The target was a bacterial DUF4911 domain-containing protein, possibly just one domain of it. Its binding site was mostly helical, with aromatic side chains bordered by polar and charged ones.

The target sequence: MENTKQDNKLLHMVIRVPKKESAFTYFTLESNEGLCFYSTLQESMGQGHRDIDITAHITFKEEVEALLKNLEKSIQIEYLLSEIIEDKS

The starting design, a 94-residue minibinder: DELLDIFSRYAGAPAELIPLRLSFKDADGNEVNVTVLEARAEGRNPLGLVIWRDKDGNYVARILEFDEDRERVKEIKRFKADSYDDLIDVIRRN

Structure prediction before any mutation:
């Protein structure tokens, strides 16, 4: 069945970066205001890595993915989760 | 590089231009390019300088601080100008 409500969908990703690269990752994510929400997952605090939860409106999916693809040129990124979810606000 | 010198002096620390070219399309299909600089000194939170062009074609710059204890970014200053050269002048004056 066709899904006709694009404005109800979100890109949800969890990425893993080395702790030393978390600042640069955040600066890069902040580079385009309103692109996404992100936060560090608490269970990664105190580890040698940071797991970052990223949520973006589906209309910015390509922008977020392109930003991360370019960031991969400079830092190591593991993609732990990537999914499309419903915005149940 | 004039931007590197200005940001290094502002940060009180060496800055590195990480040549990050983010090539993606905005909602109108326009290519977007972003510059990111990071300055880091022992015993201090990292500072970042991010520059991009907004949807109206203006140059926007943000100076950011990464709070390592809270794992959060805080905006310190924001600049906006009609051209890159004007943006540099505005940053230099502050």
């Amino acid at each position: 069945m066709e899904n006709t409500k694009q404005d109800n969908k979100l890109l949800h990703m969890v990425i893993r970066v080395p702790k030393k690269e978390s600042a640069f990752t955040y600066f890069t994510l902040e580079s385009n205001e309103g692109l996404c929400f992100y936060s560090t997952l608490q269970e990664s605090m105190g580890q040698g890595h940071r797991d970052i939860d990223i949520t973006a409106h589906i209309t910015f999916k390509e922008e977020v993915e392109a930003l991360l693809k370019n960031l991969e040129k400079s830092i190591q990124i593991e993609y732990l989760l990537s999914e499309i979810i419903e915005d149940k606000s | 590089d004039e931007l590197l010198d200005i940001f290094s002096r502002y940060a009180g620390a060496p800055a590195e231009l990480i040549p990050l070219r983010l090539s993606f399309k905005d909602a109108d299909g326009n290519e977007v390019n972003v510059t990111v600089l990071e300055a880091r000194a022992e015993g201090r939170n990292p500072l970042g300088l991010v520059i991009w062009r907004d949807k109206d074609g203006n140059y926007v710059a943000r100076i950011l601080e990464f709070d390592e204890d809270r794992e959060r970014v805080k905006e310190i200053k924001r600049f906006k100008a009609d051209s890159y050269d004007d943006l540099i002048d505005v940053i230099r004056r502050n």

The binder approached mainly with its strands, laying hydrophobic side chains against target F24, Y26 and F27 and forming salt bridges with target E30, E33 and R50. All structures and changes in binding here were predicted, and none was measured. At each step, a script mutated the parent sequence, meaning the best design so far, and the result was compared with that parent.

The first step, D26E, was predicted to leave binding about the same. The aspartate on binder strand 1 only grazed target E63, and the glutamate only grazed target N32 and E63. One extra methylene with the same charge apparently mattered little at this fringe, and the starting design remained the parent.

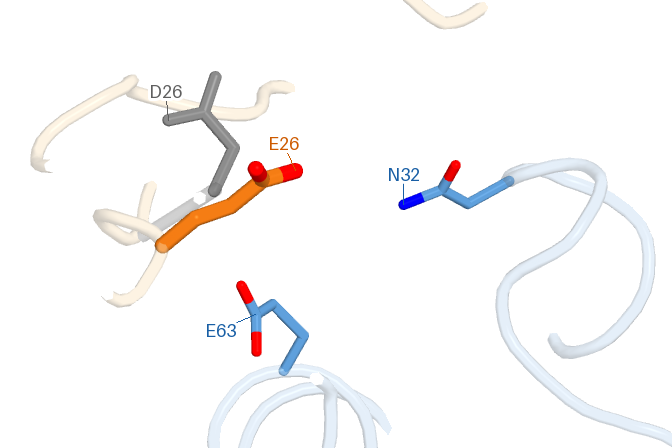
D26E is shown near target N32 and E63, with the old side chain gray, the new one orange and target residues blue. Dashes in these pictures mark polar contacts in a single prediction; the text follows the consensus of the predictions, so the two can differ.

K25R/D69Q made no appreciable difference to predicted binding. Position 25 on strand 1 still just brushed target E63, as loop position 69 did target M45. Binder L20 picked up a contact with target L71, but to no evident benefit, and neither mutation was kept.

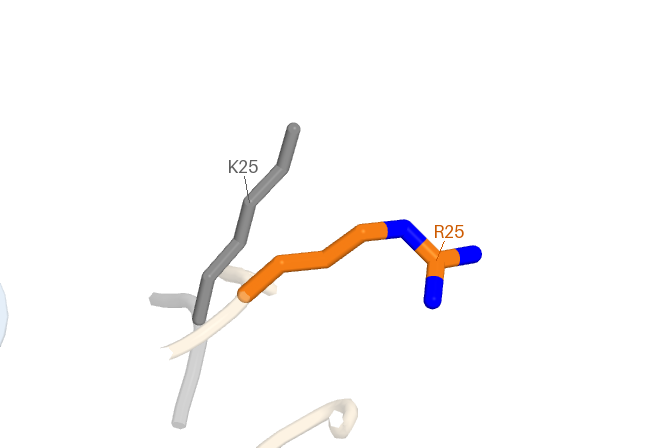
K25R is shown on the binder, with no target residue close enough to be drawn.

K25R/V36W was predicted to weaken binding greatly and was discarded. In the parent, V36 on strand 2 rested against target F24 and K25 skimmed target E63. The mutant could not be placed reliably on the target, so its contacts were unknown. Since K25R had been tolerated in the previous pair, suspicion fell on the bulky tryptophan, which may not have fitted where valine had.

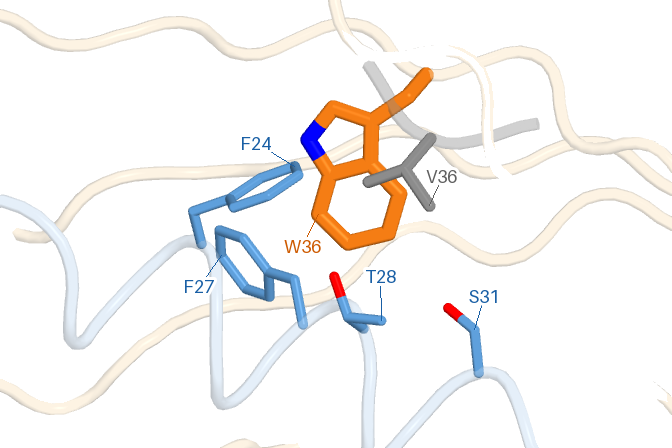
V36W is shown with target F24, F27, T28 and S31.

With R21P/E71D, predicted binding stayed roughly level. On strand 1, proline met target K73, where arginine had hardly reached target N70. On strand 5, the shorter aspartate retained the contacts with target T40 and M45 and the salt bridge to target R50, adding a hydrogen bond to T40. Binder R62, however, lost its salt bridge to target E33. Gains and losses may have cancelled, and the parent stood.

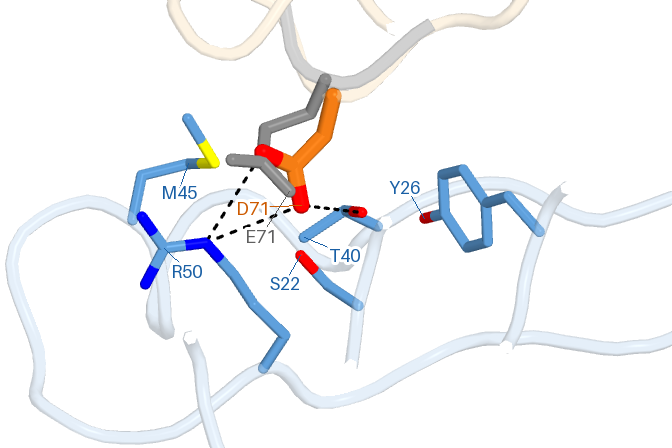
E71D appears among target S22, Y26, T40, M45 and R50.

K25M had essentially no effect on predicted binding and was not retained. Methionine removed a positive charge from strand 1 but, like lysine, made only glancing contact with target E63. The lysine's charge had probably contributed little there.

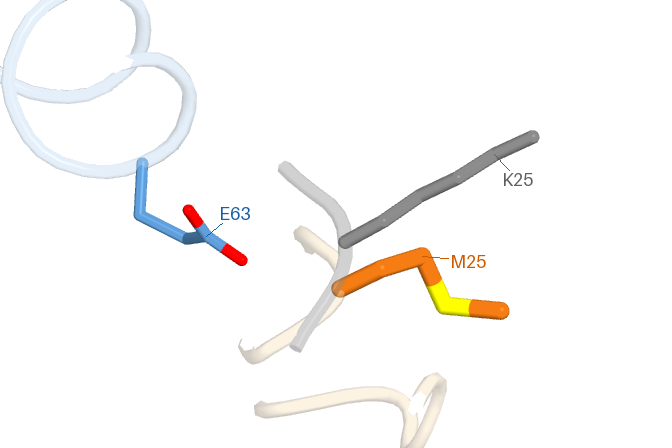
K25M is shown beside target E63.

P19I/V50I was predicted to strengthen binding. Proline 19 on strand 1 had made no lasting contact, whereas isoleucine reached target T28. On strand 3, the extra carbon at position 50 came with a shift from target F27 and S31 to E30 and S31. Binder F66 also gained target S22, while binder L20 and V36 lost target F24. Isoleucine suits strands and offers more nonpolar surface, so either mutation might have helped. Both entered the parent sequence.

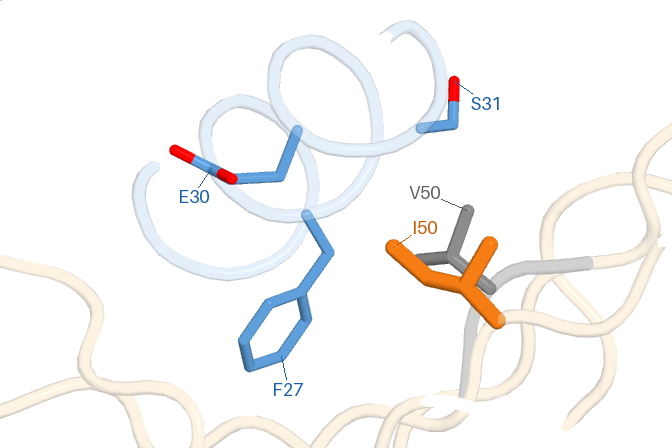
V50I is shown with target F27, E30 and S31.

The next step, L64V, was predicted to weaken binding. Leucine on strand 4 had spanned target F27 and E30, but the shorter valine reached only F27. Binder R62 and F66 each lost some packing as well, and new contacts from binder V36 and E38 to target F24 did not compensate. The position seemed to need leucine's reach, and leucine stayed.

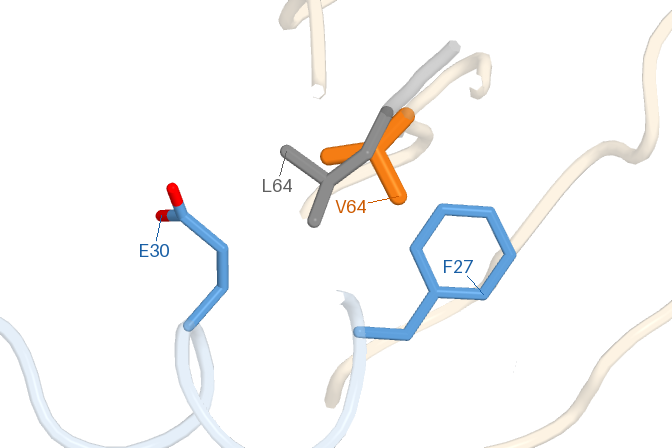
L64V is shown next to target F27 and E30.

A27Q left predicted binding much as it was. In this binder loop, the longer glutamine settled against target F60, which alanine had scarcely touched. The added peripheral contact seemed to be worth little, and the mutation was dropped.

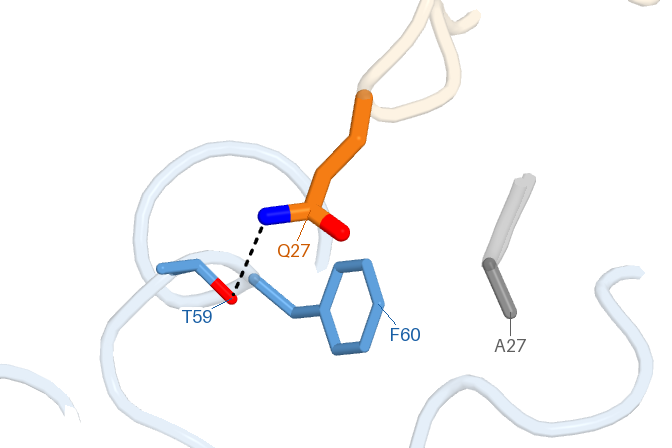
A27Q is shown near target T59 and F60, with the old binder laid onto the new pose.

E38V/P46V was predicted to weaken binding and was set aside. On strand 2, valine 38 touched target F24 as well as the F27 that glutamate had contacted, while loop position 46 stayed against target A23 and F27. Binder L20 gained target F24 and T28 as binder I19 lost T28. These contacts did not explain the decline. Losing proline's rigidity or glutamate's polar group could have mattered, but the two were not tested separately.

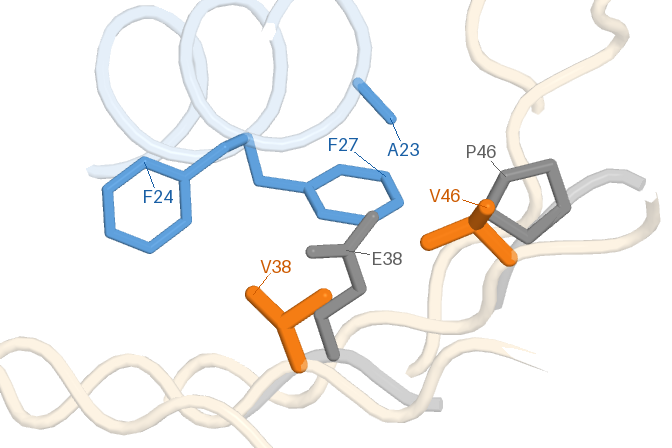
E38V and P46V appear with target A23, F24 and F27.

For E71P/R72F, the prediction was little change in binding. On strand 5, proline kept the packing with target T40 and M45 but gave up glutamate's hydrogen bonds to target S22, T40 and Y26 and its salt bridge to target R50. Phenylalanine 72 lost arginine's faint contact with target Y26. Either those polar links were dispensable, or new contacts from binder L20, V36 and E38 to target F24 offset them. The parent was unchanged.

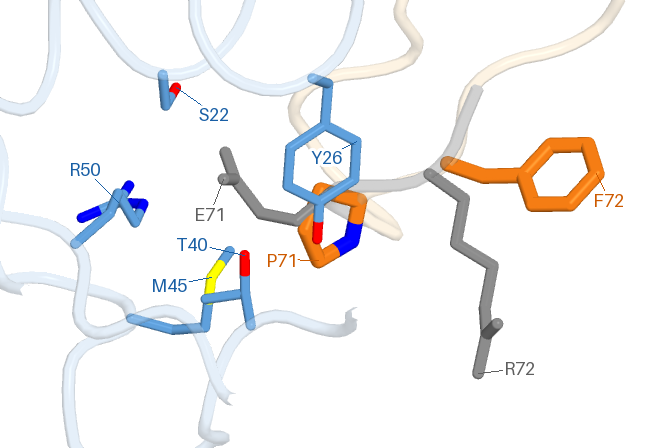
E71P and R72F are shown with target S22, Y26, T40, M45 and R50.

F24I, on the binder's first strand, was also predicted to be about neutral for binding. Isoleucine preserved phenylalanine's contact with target N32 and added target L67, while binder I19 and K25 gained packing with target N70 and E63, respectively. More contacts again brought no clear advantage, so the mutation was not carried forward.

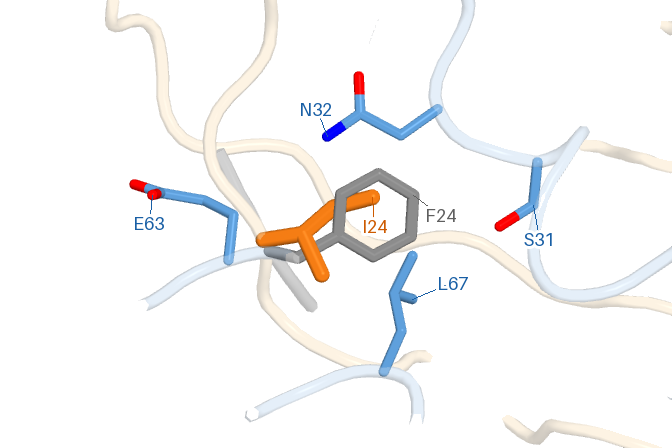
Binder F24I is shown among target S31, N32, E63 and L67.

I18T was predicted to strengthen binding and joined the parent sequence. On strand 1, the smaller, more polar threonine lay against target F24, just as isoleucine had. The differences were elsewhere: binder L20 now engaged target F24, N70 and L71, while binder I19 and V34 let go of target T28 and S31, respectively. Threonine may have let the strand settle so that the nearby leucine fitted more closely.

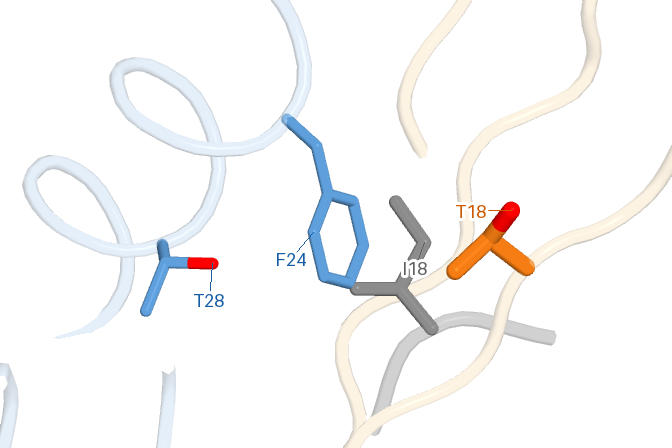
I18T is shown beside target F24 and T28.

A11L/F24H was predicted to strengthen binding further. Position 11, in binder helix 1, had no persistent target contact before or after. Histidine 24 on strand 1 kept the contact with target N32, added target E63 and hydrogen-bonded to the backbone of target S31. A ring able to form hydrogen bonds plausibly suited this polar patch, although an indirect contribution from leucine could not be excluded. The pair was carried forward.

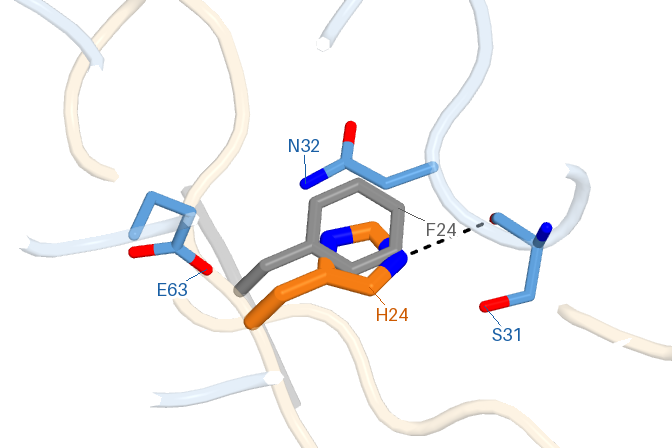
Binder F24H appears with target S31, N32 and E63.

L20S/R78K was predicted to weaken binding. Leucine on strand 1 had bridged target F24, N70 and L71, whereas the small, polar serine retained only F24. On strand 5, lysine failed to maintain arginine's salt bridge to target E33, despite carrying the same charge. Either loss might have been responsible, and neither mutation was adopted.

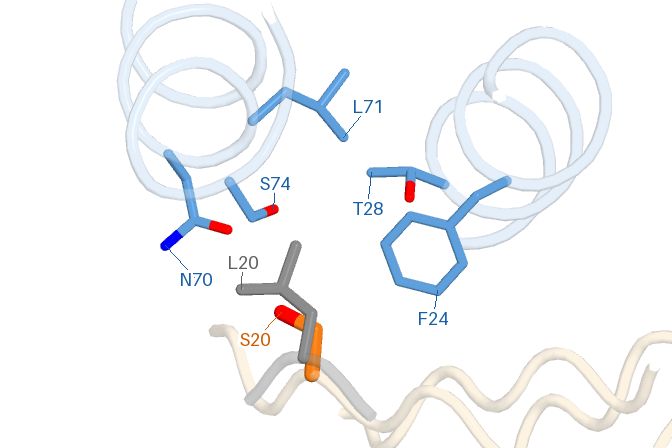
L20S is shown with target F24, T28, N70, L71 and S74.

K25Y produced no real shift in predicted binding, and lysine stayed. By now this strand 1 position hydrogen-bonded to target E63 through its own backbone, and tyrosine did the same, although binder H24 lost its contact with that glutamate. A bond made by the main chain was consistent with the side chain mattering little.

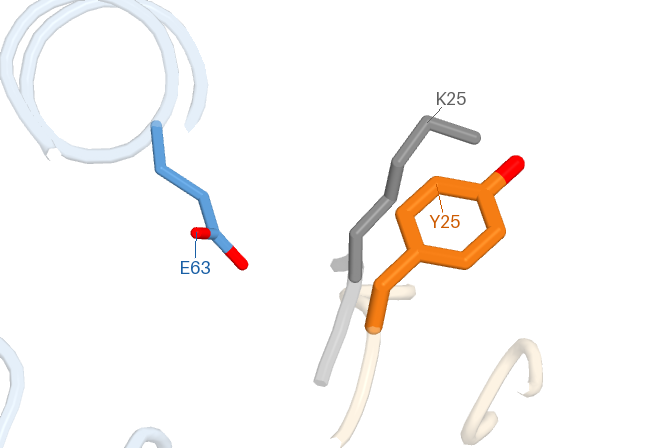
K25Y is shown next to target E63.

T18V/L20G was predicted to weaken binding and was rejected. Valine 18 still rested on target F24, but glycine 20, having no side chain, lost target N70 and L71 and hardly reached F24. Binder E38 and E71 each lost a hydrogen bond too. Both pairs that removed L20 had now fared worse, suggesting that its hydrophobic bulk on strand 1 mattered, though neither isolated it.

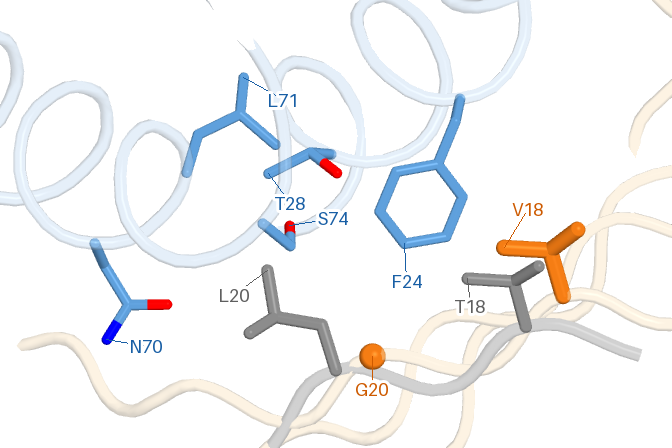
L20G and T18V appear with target F24, T28, N70, L71 and S74.

V73W was predicted to weaken binding severely. On strand 5, tryptophan kept valine's contacts with target Y26 and F27, and even added packing and a hydrogen bond at target A23. Elsewhere, though, binder H24 and R40 lost their hydrogen bonds to the backbone of target S31 and K20, respectively, and binder V36 left target T28. The large ring may have levered the binder out of position. Valine was retained.

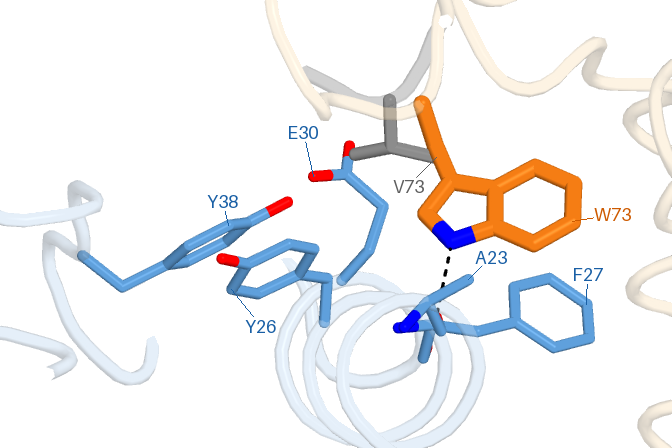
V73W is shown among target A23, Y26, F27, E30 and Y38.

L64I/F66Y, both on strand 4, was predicted to weaken binding and was not kept. Isoleucine still touched target F27 and E30. Tyrosine preserved the ring's contacts with target S22, A23, Y26 and F27 and added a hydrogen bond to S22, while binder E71 lost its bonds to target S22 and T40. Those bonds had been lost without penalty in E71P/R72F, so the contacts offered no clear explanation. The altered branching or the added hydroxyl may have disturbed a close fit.

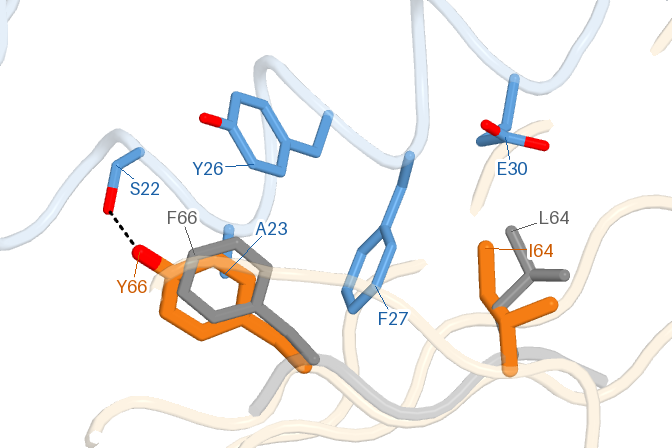
F66Y and L64I are shown with target S22, A23, Y26, F27 and E30.

The best design overall was therefore A11L/I18T/P19I/F24H/V50I. Together, these mutations were predicted to strengthen binding greatly over the start, and the interface was modelled with confidence.

The final sequence: DELLDIFSRYLGAPAELTILRLSHKDADGNEVNVTVLEARAEGRNPLGLIIWRDKDGNYVARILEFDEDRERVKEIKRFKADSYDDLIDVIRRN

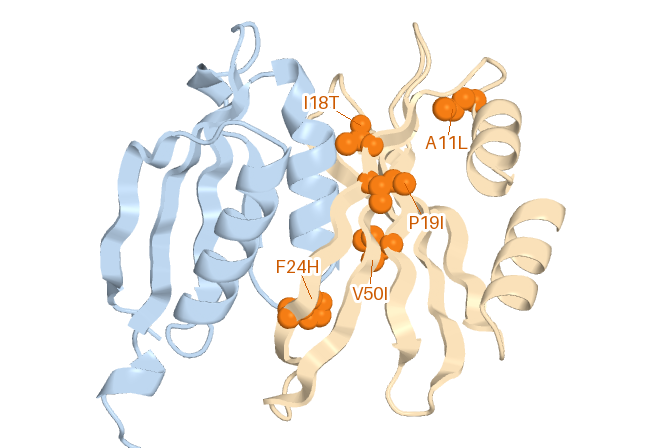
The whole final complex is shown with the target pale blue, the binder pale orange and the side chains that differ from the start as orange spheres.

So what did this target want from a binder? The predictions favored closely fitted, mostly hydrophobic side chains over target F24, Y26 and F27. On the binder, that meant leucines at 20 and 64, compact valines at 36 and 73, and phenylalanine at 66, supported by T18, E38 and P46. Isoleucines at 19 and 50 were favored as a pair. Around this center, the preferred design had histidine at 24, introduced together with L11, facing target S31 and N32, and arginines at 62 and 78 meeting the acidic patch of target E30 and E33. Binder positions 25, 26, 27 and 71 were more forgiving.

The predictions argued against shrinking either interface leucine, putting tryptophan in place of either valine, or making the paired changes tried at 38 and 46 or at 64 and 66. They favored side chains whose size and polarity matched their own patch of the target, and extra contacts alone were no guarantee of stronger predicted binding.